# Substitutions in a nanobody against a MADF domain-containing protein

The target is a MADF domain-containing protein from Coccinellidae: MELNGKQVLVLIDLYQERRLLWDSSDSQHKLKNQRHDSLTEIAVSFEVDKNEIERKWKNFTSHFWREKKKEAETKRTWSGADEPYVSKWFAYQPINFLGDKNKPSKTQDSTKRK

The starting nanobody, numbered sequentially along its chain: QVQLQESGGGLVQAGGSLRLSCKASGITVSTYLMTWYRQAPGKERELVALIDDDGDIDTVDSVKGRFTISRDNVQNTVYLEMNNLKPEDTAVYYCNARDLRTYPKYWGQGTQVTVSS

Predicted complex (target, then binder):
């Protein structure tokens, strides 16, 4: 199934809500049954096979990391001229939670130290 | 300051109808991607319906023909008309707004819908 740009944004939001699918520190991240159920919930929302949703997500995450690498590489080679790489991919900012080290669950983990 | 306020939830018998409202302030709903989500107990949020800035509508098949999303640009409000309600429609319903140009997103607080058999 082909997804338009707004459906891609909704797919990204649905994944973001399901932390176990993308956050390796989530206690359910490696639980096959829980991952299957979460992916099935997303697939039902789009009326597509779970495997198609997984394929699209894999493509989006690969695209994100390529863009992130380009951004990081220009920062390292930047010699004071201000021309860093800025992604023009419409999903780059929406999917940026994949690269965010200061995640909401990290904040919750900080409160556990009490 | 952006705020989304859902209302119109409640208890209804199976086969009944409800109309949810999402009144927005700090944004103009006609220029945003407006989406209804729902979250049943013990589950994550799932898509129900959306309407974009062009007025294009998408509705998930499990509620298609029963639920209709619409918006009123004068009232700056998005609606979800729910007909032929079923117990599996029981959930907290959330309104979401996403700016299609700069991509920030905002959530409402949710409104409870309970469908008794």
């Amino acid at each position: 199934m082909e997804l338009n740009g707004k459906q891609v944004l909704v797919l990204i939001d649905l994944y973001q809500e399901r932390r176990l699918l993308w956050d390796s520190s989530d206690s359910q991240h490696k639980l096959k049954n829980q991952r299957h159920d979460s992916l099935t919930e997303i697939a039902v929302s789009f009326e597509v096979d779970k495997n198609e949703i997984e394929r699209k997500w894999k493509n989006f995450t690969s695209h994100f990391w390529r863009e992130k690498k380009k951004e990081a590489e220009t920062k390292r080679t930047w010699s004071g001229a201000d021309e860093p790489y800025v992604s023009k991919w419409f999903a780059y900012q929406p999917i940026n939670f994949l690269g965010d080290k200061n995640k909401p669950s990290k904040t919750q983990d900080s409160t556990k130290r009490k | 300051q952006v705020q989304l306020q859902e209302s119109g939830g409640g208890l209804v018998q199976a086969g009944g109808s409800l109309r949810l409202s999402c009144k927005a302030s700090g944004i103009t709903v006609s220029t945003y991607l407006m989406t209804w989500y729902r979250q049943a107990p013990g589950k994550e949020r799932e898509l129900v319906a959306l309407i974009d800035d062009d007025g294009d509508i998408d509705t998930v098949d499990s509620v298609k023909g029963r639920f209709t999303i619409s918006r009123d640009n004068v009232q700056n409000t998005v609606y979800l008309e729910m007909n032929n309600l079923k117990p599996e429609d029981t959930a907290v319903y959330y309104c979401n707004a996403r700016d299609l140009r700069t991509y920030p997103k905002y959530w409402g607080q949710g409104t409870q819908v309970t469908v008794s058999s």

All structures and binding effects described here are computed predictions, not experimental measurements.

## 1. What does L100->S + Y103->S do in CDR3?

The pair is predicted to weaken binding, so the starting design remains the reference, the best design so far. Binder Y103 rests against target L9, F90 and P94, while binder L100 grazes L9. With both serines, the model cannot place the nanobody reliably. Small polar side chains probably cover this hydrophobic patch poorly, though the two effects cannot be separated here.

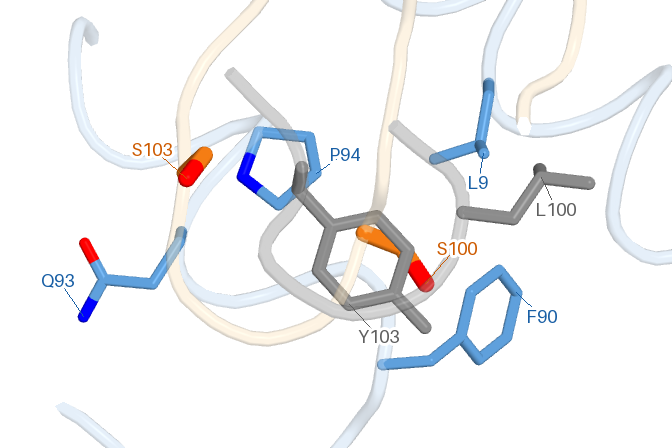
L100->S + Y103->S near target L9, F90, Q93 and P94, with old side chains in gray, new ones in orange and target residues in blue. Each close-up shows one of several predicted models, with close polar atoms joined by dashes; only those that persist from model to model count as bonds in the text.

## 2. How does S30->R + R101->E fare?

Predicted affinity is much higher, and this variant becomes the reference, carrying both substitutions forward. Neither position 30 in CDR1 nor 101 in CDR3 makes lasting contact with the target, before or after. Binder L33 does gain a contact with target L9, so a shift in the loops may be involved. Neither substitution can be credited alone.

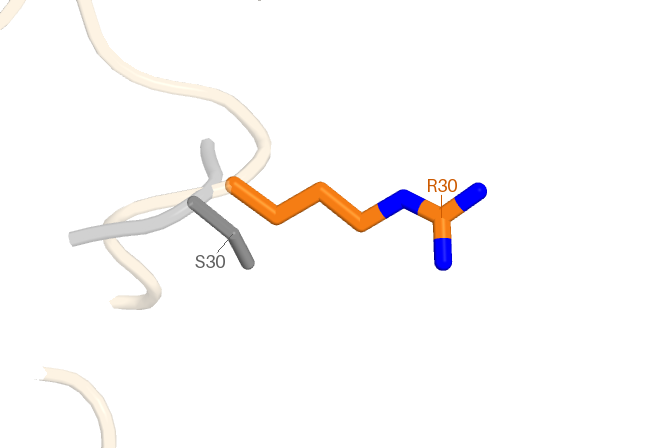
S30->R, with no target residue close enough to be drawn.

## 3. What happens with Y103->F?

This substitution is predicted to weaken binding sharply. The binder's phenylalanine still lies against target L9, F90 and P94, and also reaches Q93, so the contacts do not explain the loss. Only the hydroxyl is gone, which suggests that tyrosine's polar tip matters as well as its ring.

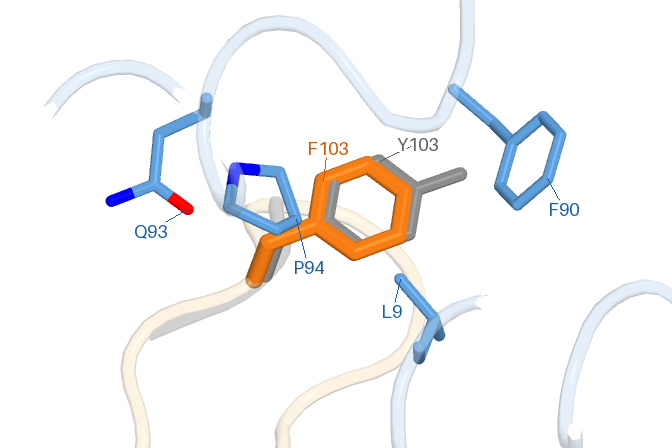
Y103->F beside target L9, F90, Q93 and P94.

## 4. What is the effect of Y103->I + K105->N?

The combination is predicted to be strongly deleterious, and no dependable binding pose emerges. In the reference, K105 of CDR3 lies against target D13, forms a salt bridge with it and hydrogen-bonds to target Q16. Asparagine is shorter and uncharged, while isoleucine lacks the broad ring that meets target L9, F90 and P94. Either loss could be responsible.

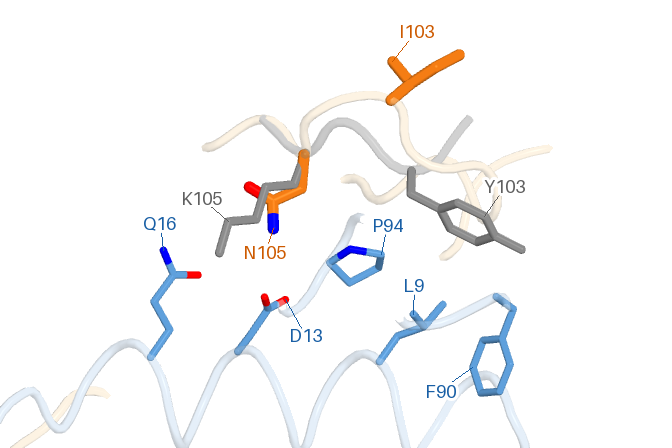
Y103->I + K105->N laid onto the earlier design's pose, with target L9, D13, Q16, F90 and P94.

## 5. What comes of D58->K in CDR2?

The charge reversal is predicted to be neutral, and the reference stays as it is. Binder D58 hydrogen-bonds to target Q7, whereas the lysine leans against target F46 and forms a salt bridge with target E47. Binder R98 also loses touch with target P94. The gains and losses appear to cancel.

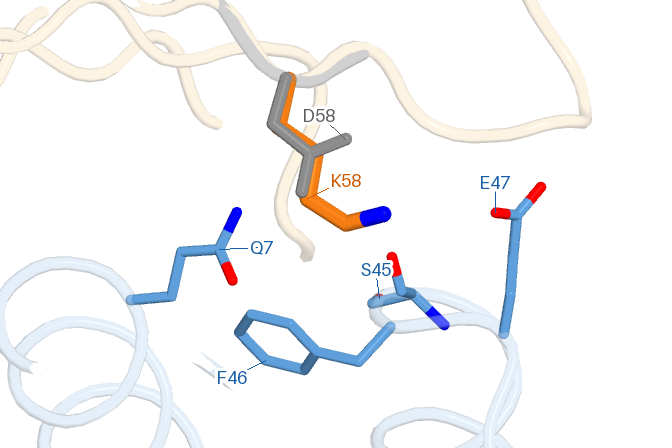
D58->K, with the old binder laid onto the new pose, near target Q7, S45, F46 and E47.

## 6. How does Y103->D + K105->N compare?

It is expected to reduce affinity greatly, and the model settles on no convincing complex. Aspartate would bring a charge to the hydrophobic patch of target L9, F90 and P94, while asparagine cannot keep the salt bridge to target D13. Both also make CDR3 more negative, which may suit this acidic neighborhood poorly.

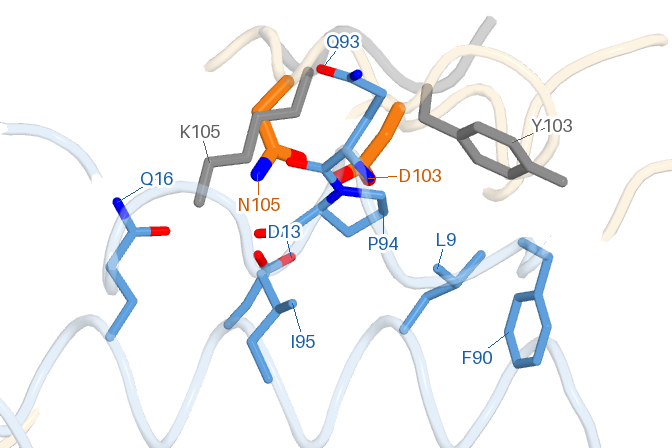
Y103->D + K105->N laid onto the earlier design's pose, with target L9, D13, Q16, F90, Q93, P94 and I95.

## 7. What does Y103->S do by itself?

Predicted affinity is far lower, and the nanobody's placement becomes uncertain. Serine keeps a hydroxyl but is probably too short to span target L9, F90 and P94. Together with the phenylalanine variant, this suggests that neither a ring nor a hydroxyl alone can stand in for tyrosine.

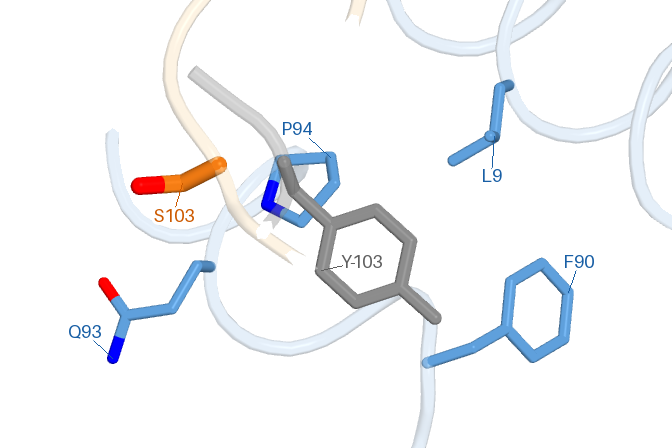
Y103->S beside target L9, F90, Q93 and P94.

## 8. What follows from D53->E + D58->N?

These CDR2 substitutions are predicted to diminish binding. Glutamate at binder position 53 preserves the salt bridge to target K6, but asparagine at 58 only brushes target Q7, losing the hydrogen bond. Binder R98 also slips off target P94. The lysine variant gave up the same contacts but gained others, so the lack of compensation may matter here, although a cost from E53 cannot be excluded.

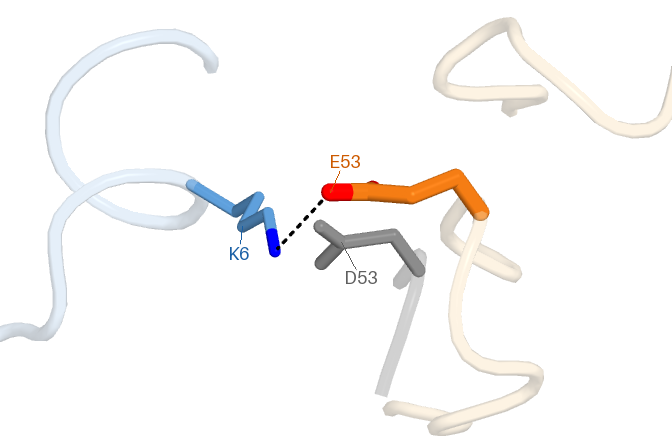
D53->E beside target K6.

## 9. What about Y32->A in CDR1?

This substitution is predicted to boost binding, and the variant becomes the new reference, with A32 joining R30 and E101. Neither the tyrosine nor the alanine touches the target consistently, and binder L100 actually loosens its contact with target K6. The contacts do not account for the gain, though removing a bulky ring might let the neighboring loops settle differently.

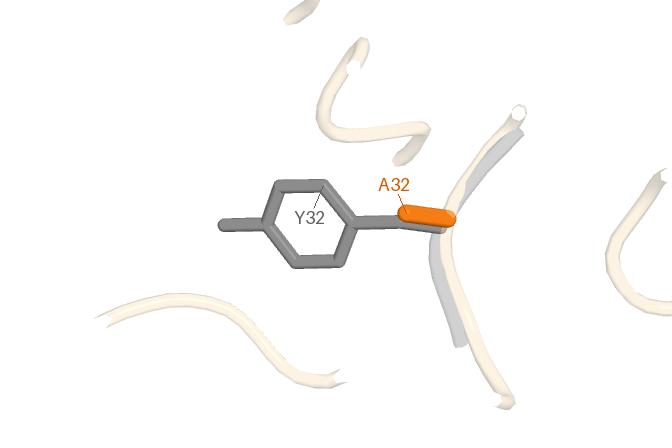
Y32->A, with no target residue near enough to be shown.

## 10. How does L33->Q + K105->R turn out?

The pair is predicted to be highly deleterious, leaving no trustworthy pose. Binder L33, in CDR1, sits against target K6 and L9, where polar glutamine may be a poor replacement. Arginine keeps the charge of binder K105, but its larger, flat tip may fit target D13 and Q16 differently. The variant does not reveal which change matters more.

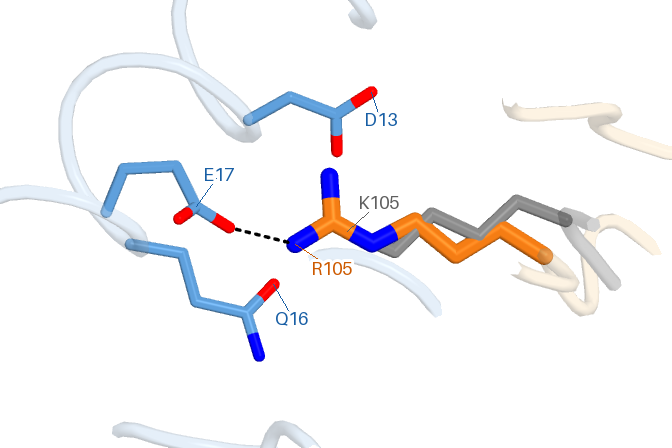
K105->R near target D13, Q16 and E17.

## 11. What does R98->M change?

It is expected to reduce affinity substantially, and the model finds no reliable way to seat the binder. R98, in CDR3, lies along target L9 and P94 and forms a salt bridge with target D13. Methionine offers a long nonpolar chain but no charge, which points to the salt bridge as an important anchor.

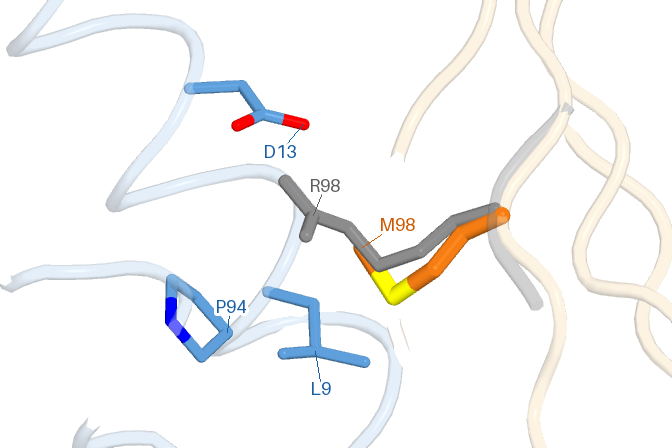
R98->M laid onto the earlier design's pose, with target L9, D13 and P94.

## 12. What is the result of L100->Q?

Predicted affinity drops steeply. Binder L100 only skims target K6 and L9, and glutamine keeps no regular contact, but the effects spread to CDR2. Binder D53 and D54 lose their salt bridges to target K6, and binder D58 trades its hydrogen bond with target Q7 for a salt bridge to K6. Binder L50 also comes against K6. The leucine may therefore help hold that lysine where the acidic loop can reach it.

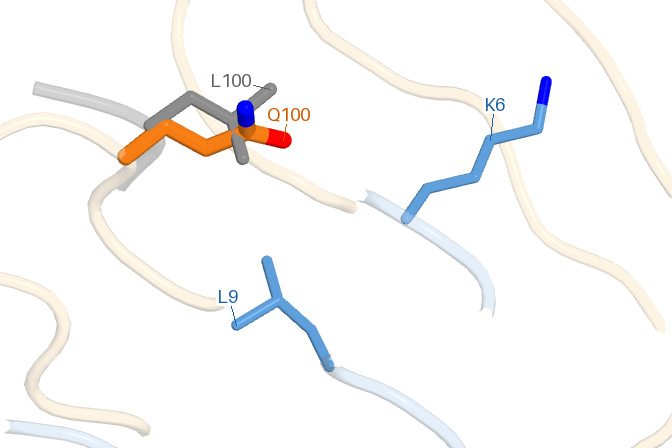
L100->Q near target K6 and L9.

## 13. How does L50->I + Y103->D perform?

The variant is predicted to weaken binding markedly. In CDR2, isoleucine meets target V10 more fully than leucine did. Aspartate at binder position 103, however, keeps only target P94, giving up L9 and F90, and binder R98 loses P94. Given the other results at 103, the aspartate is the likelier cause, but the isoleucine's own effect is unknown.

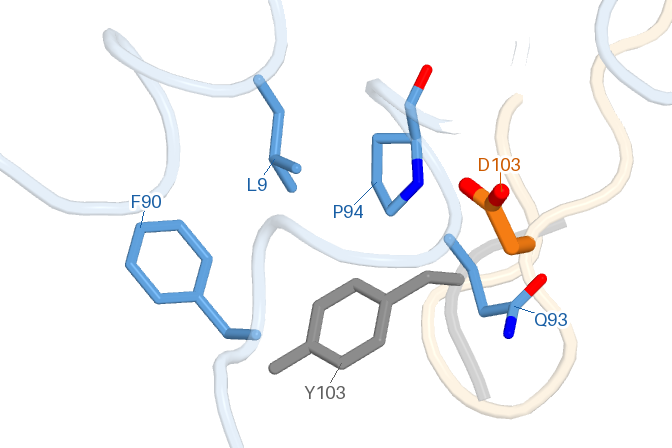
Y103->D beside target L9, F90, Q93 and P94.

## 14. What happens with Y103->R?

This substitution is predicted to diminish binding, though less severely than phenylalanine or serine did against the previous reference. The binder's arginine runs along target F90, Q93 and P94 and hydrogen-bonds to the backbone of F90, but it misses target L9. A long side chain with a polar end may partly imitate tyrosine while leaving some of the hydrophobic patch uncovered.

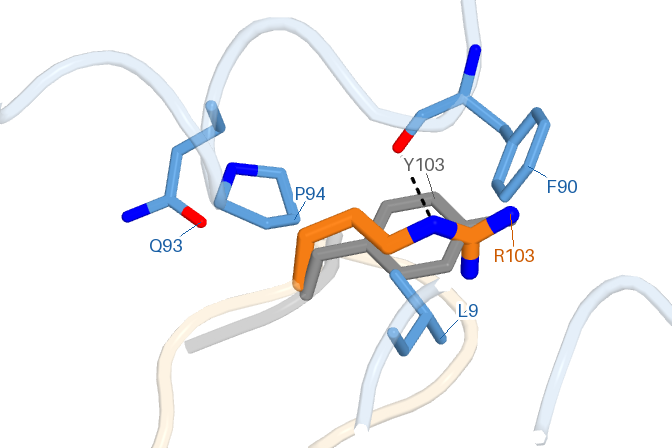
Y103->R beside target L9, F90, Q93 and P94.

## 15. What does D58->T + R98->F bring?

Predicted affinity is much lower. Threonine keeps the hydrogen bond to target Q7, and phenylalanine keeps the contacts with target L9 and P94, but the salt bridge from position 98 to target D13 disappears. New framework contacts do not make up the difference: binder Y37 meets target V10 and hydrogen-bonds to D13, and binder L47 meets target F46. As with methionine, the missing charge is a plausible cause, though T58 may contribute.

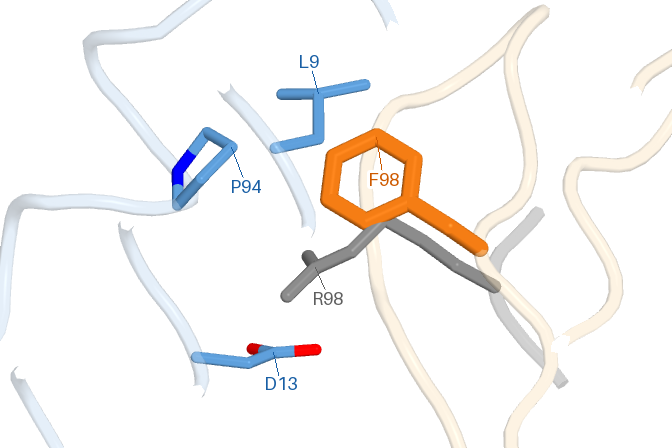
R98->F near target L9, D13 and P94.

## 16. What is the effect of L100->Y + K105->Y?

The two tyrosines are predicted to be strongly deleterious, and the binding arrangement is left unresolved. Tyrosine at binder position 105 cannot form lysine's salt bridge with target D13. At 100, a ring may crowd target K6 and L9, which leucine touches only lightly. Either could unsettle CDR3.

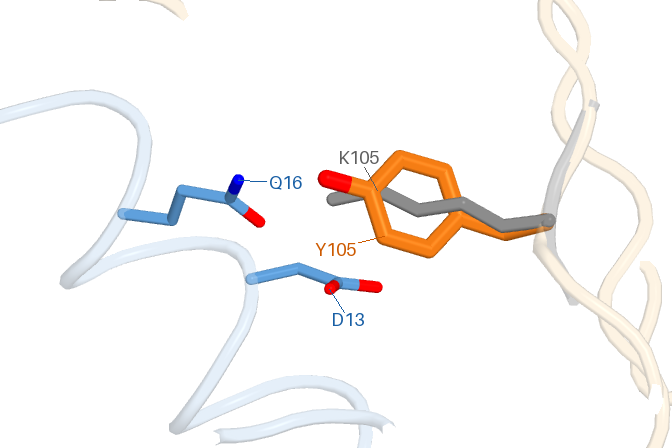
K105->Y laid onto the earlier design's pose, with target D13 and Q16.

## 17. How does D54->E + E101->R compare?

Predicted affinity is about the same, so the reference is kept. Binder D54, in CDR2, forms a salt bridge with target K6, while the longer glutamate only grazes it. Position 101 returns to its original arginine and remains without lasting target contact. Unless the effects offset each other, neither that salt bridge nor the glutamate at 101 seems essential in this setting.

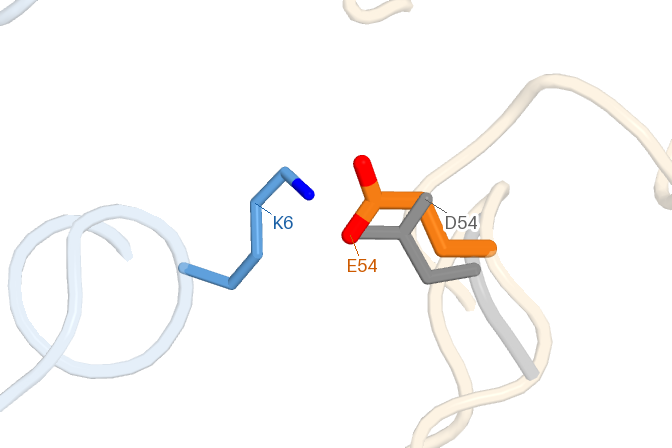
D54->E beside target K6.

## The resulting design

The best design overall is variant 9, which carries S30->R + Y32->A + R101->E. Its predicted affinity is far higher than that of the starting nanobody, and its interface is modelled with moderate confidence.

Its sequence is: QVQLQESGGGLVQAGGSLRLSCKASGITVRTALMTWYRQAPGKERELVALIDDDGDIDTVDSVKGRFTISRDNVQNTVYLEMNNLKPEDTAVYYCNARDLETYPKYWGQGTQVTVSS

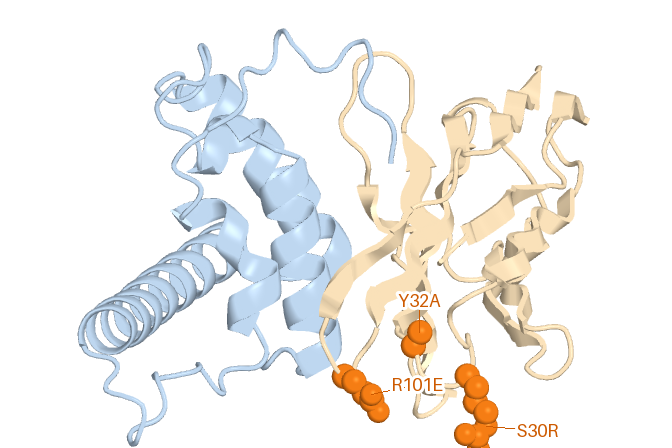
The whole final complex, with the target in pale blue, the binder in pale orange and the side chains that differ from the start as orange spheres.

## What does this target want from a binder?

The predictions favor a CDR3 that joins hydrophobic cover with positive charge. Tyrosine at binder position 103 suits target L9 and P94, both in helices, and the loop residue F90 better than any replacement tried. Binder R98 and K105 pair with target D13. Every variant altering either fares much worse, although K105 is never changed alone.

Around target K6, the predictions favor leucine at binder position 100, with L33 alongside and the acidic D52, D53 and D54 supplying salt bridges. Position 58 is more tolerant, accepting aspartate for target Q7 or lysine for target E47. The framework adds contacts that go untested, including binder Y37 with target L14, binder L47 with target V10 and binder R45 with target E17 and R18.

The changes to avoid are replacing the tyrosine at 103, removing the charge at 98 or 105, and putting a polar residue such as glutamine at 100. The predicted gains come from beside the interface, through alanine at 32 and the combination of R30 and E101, with the central contacts left intact.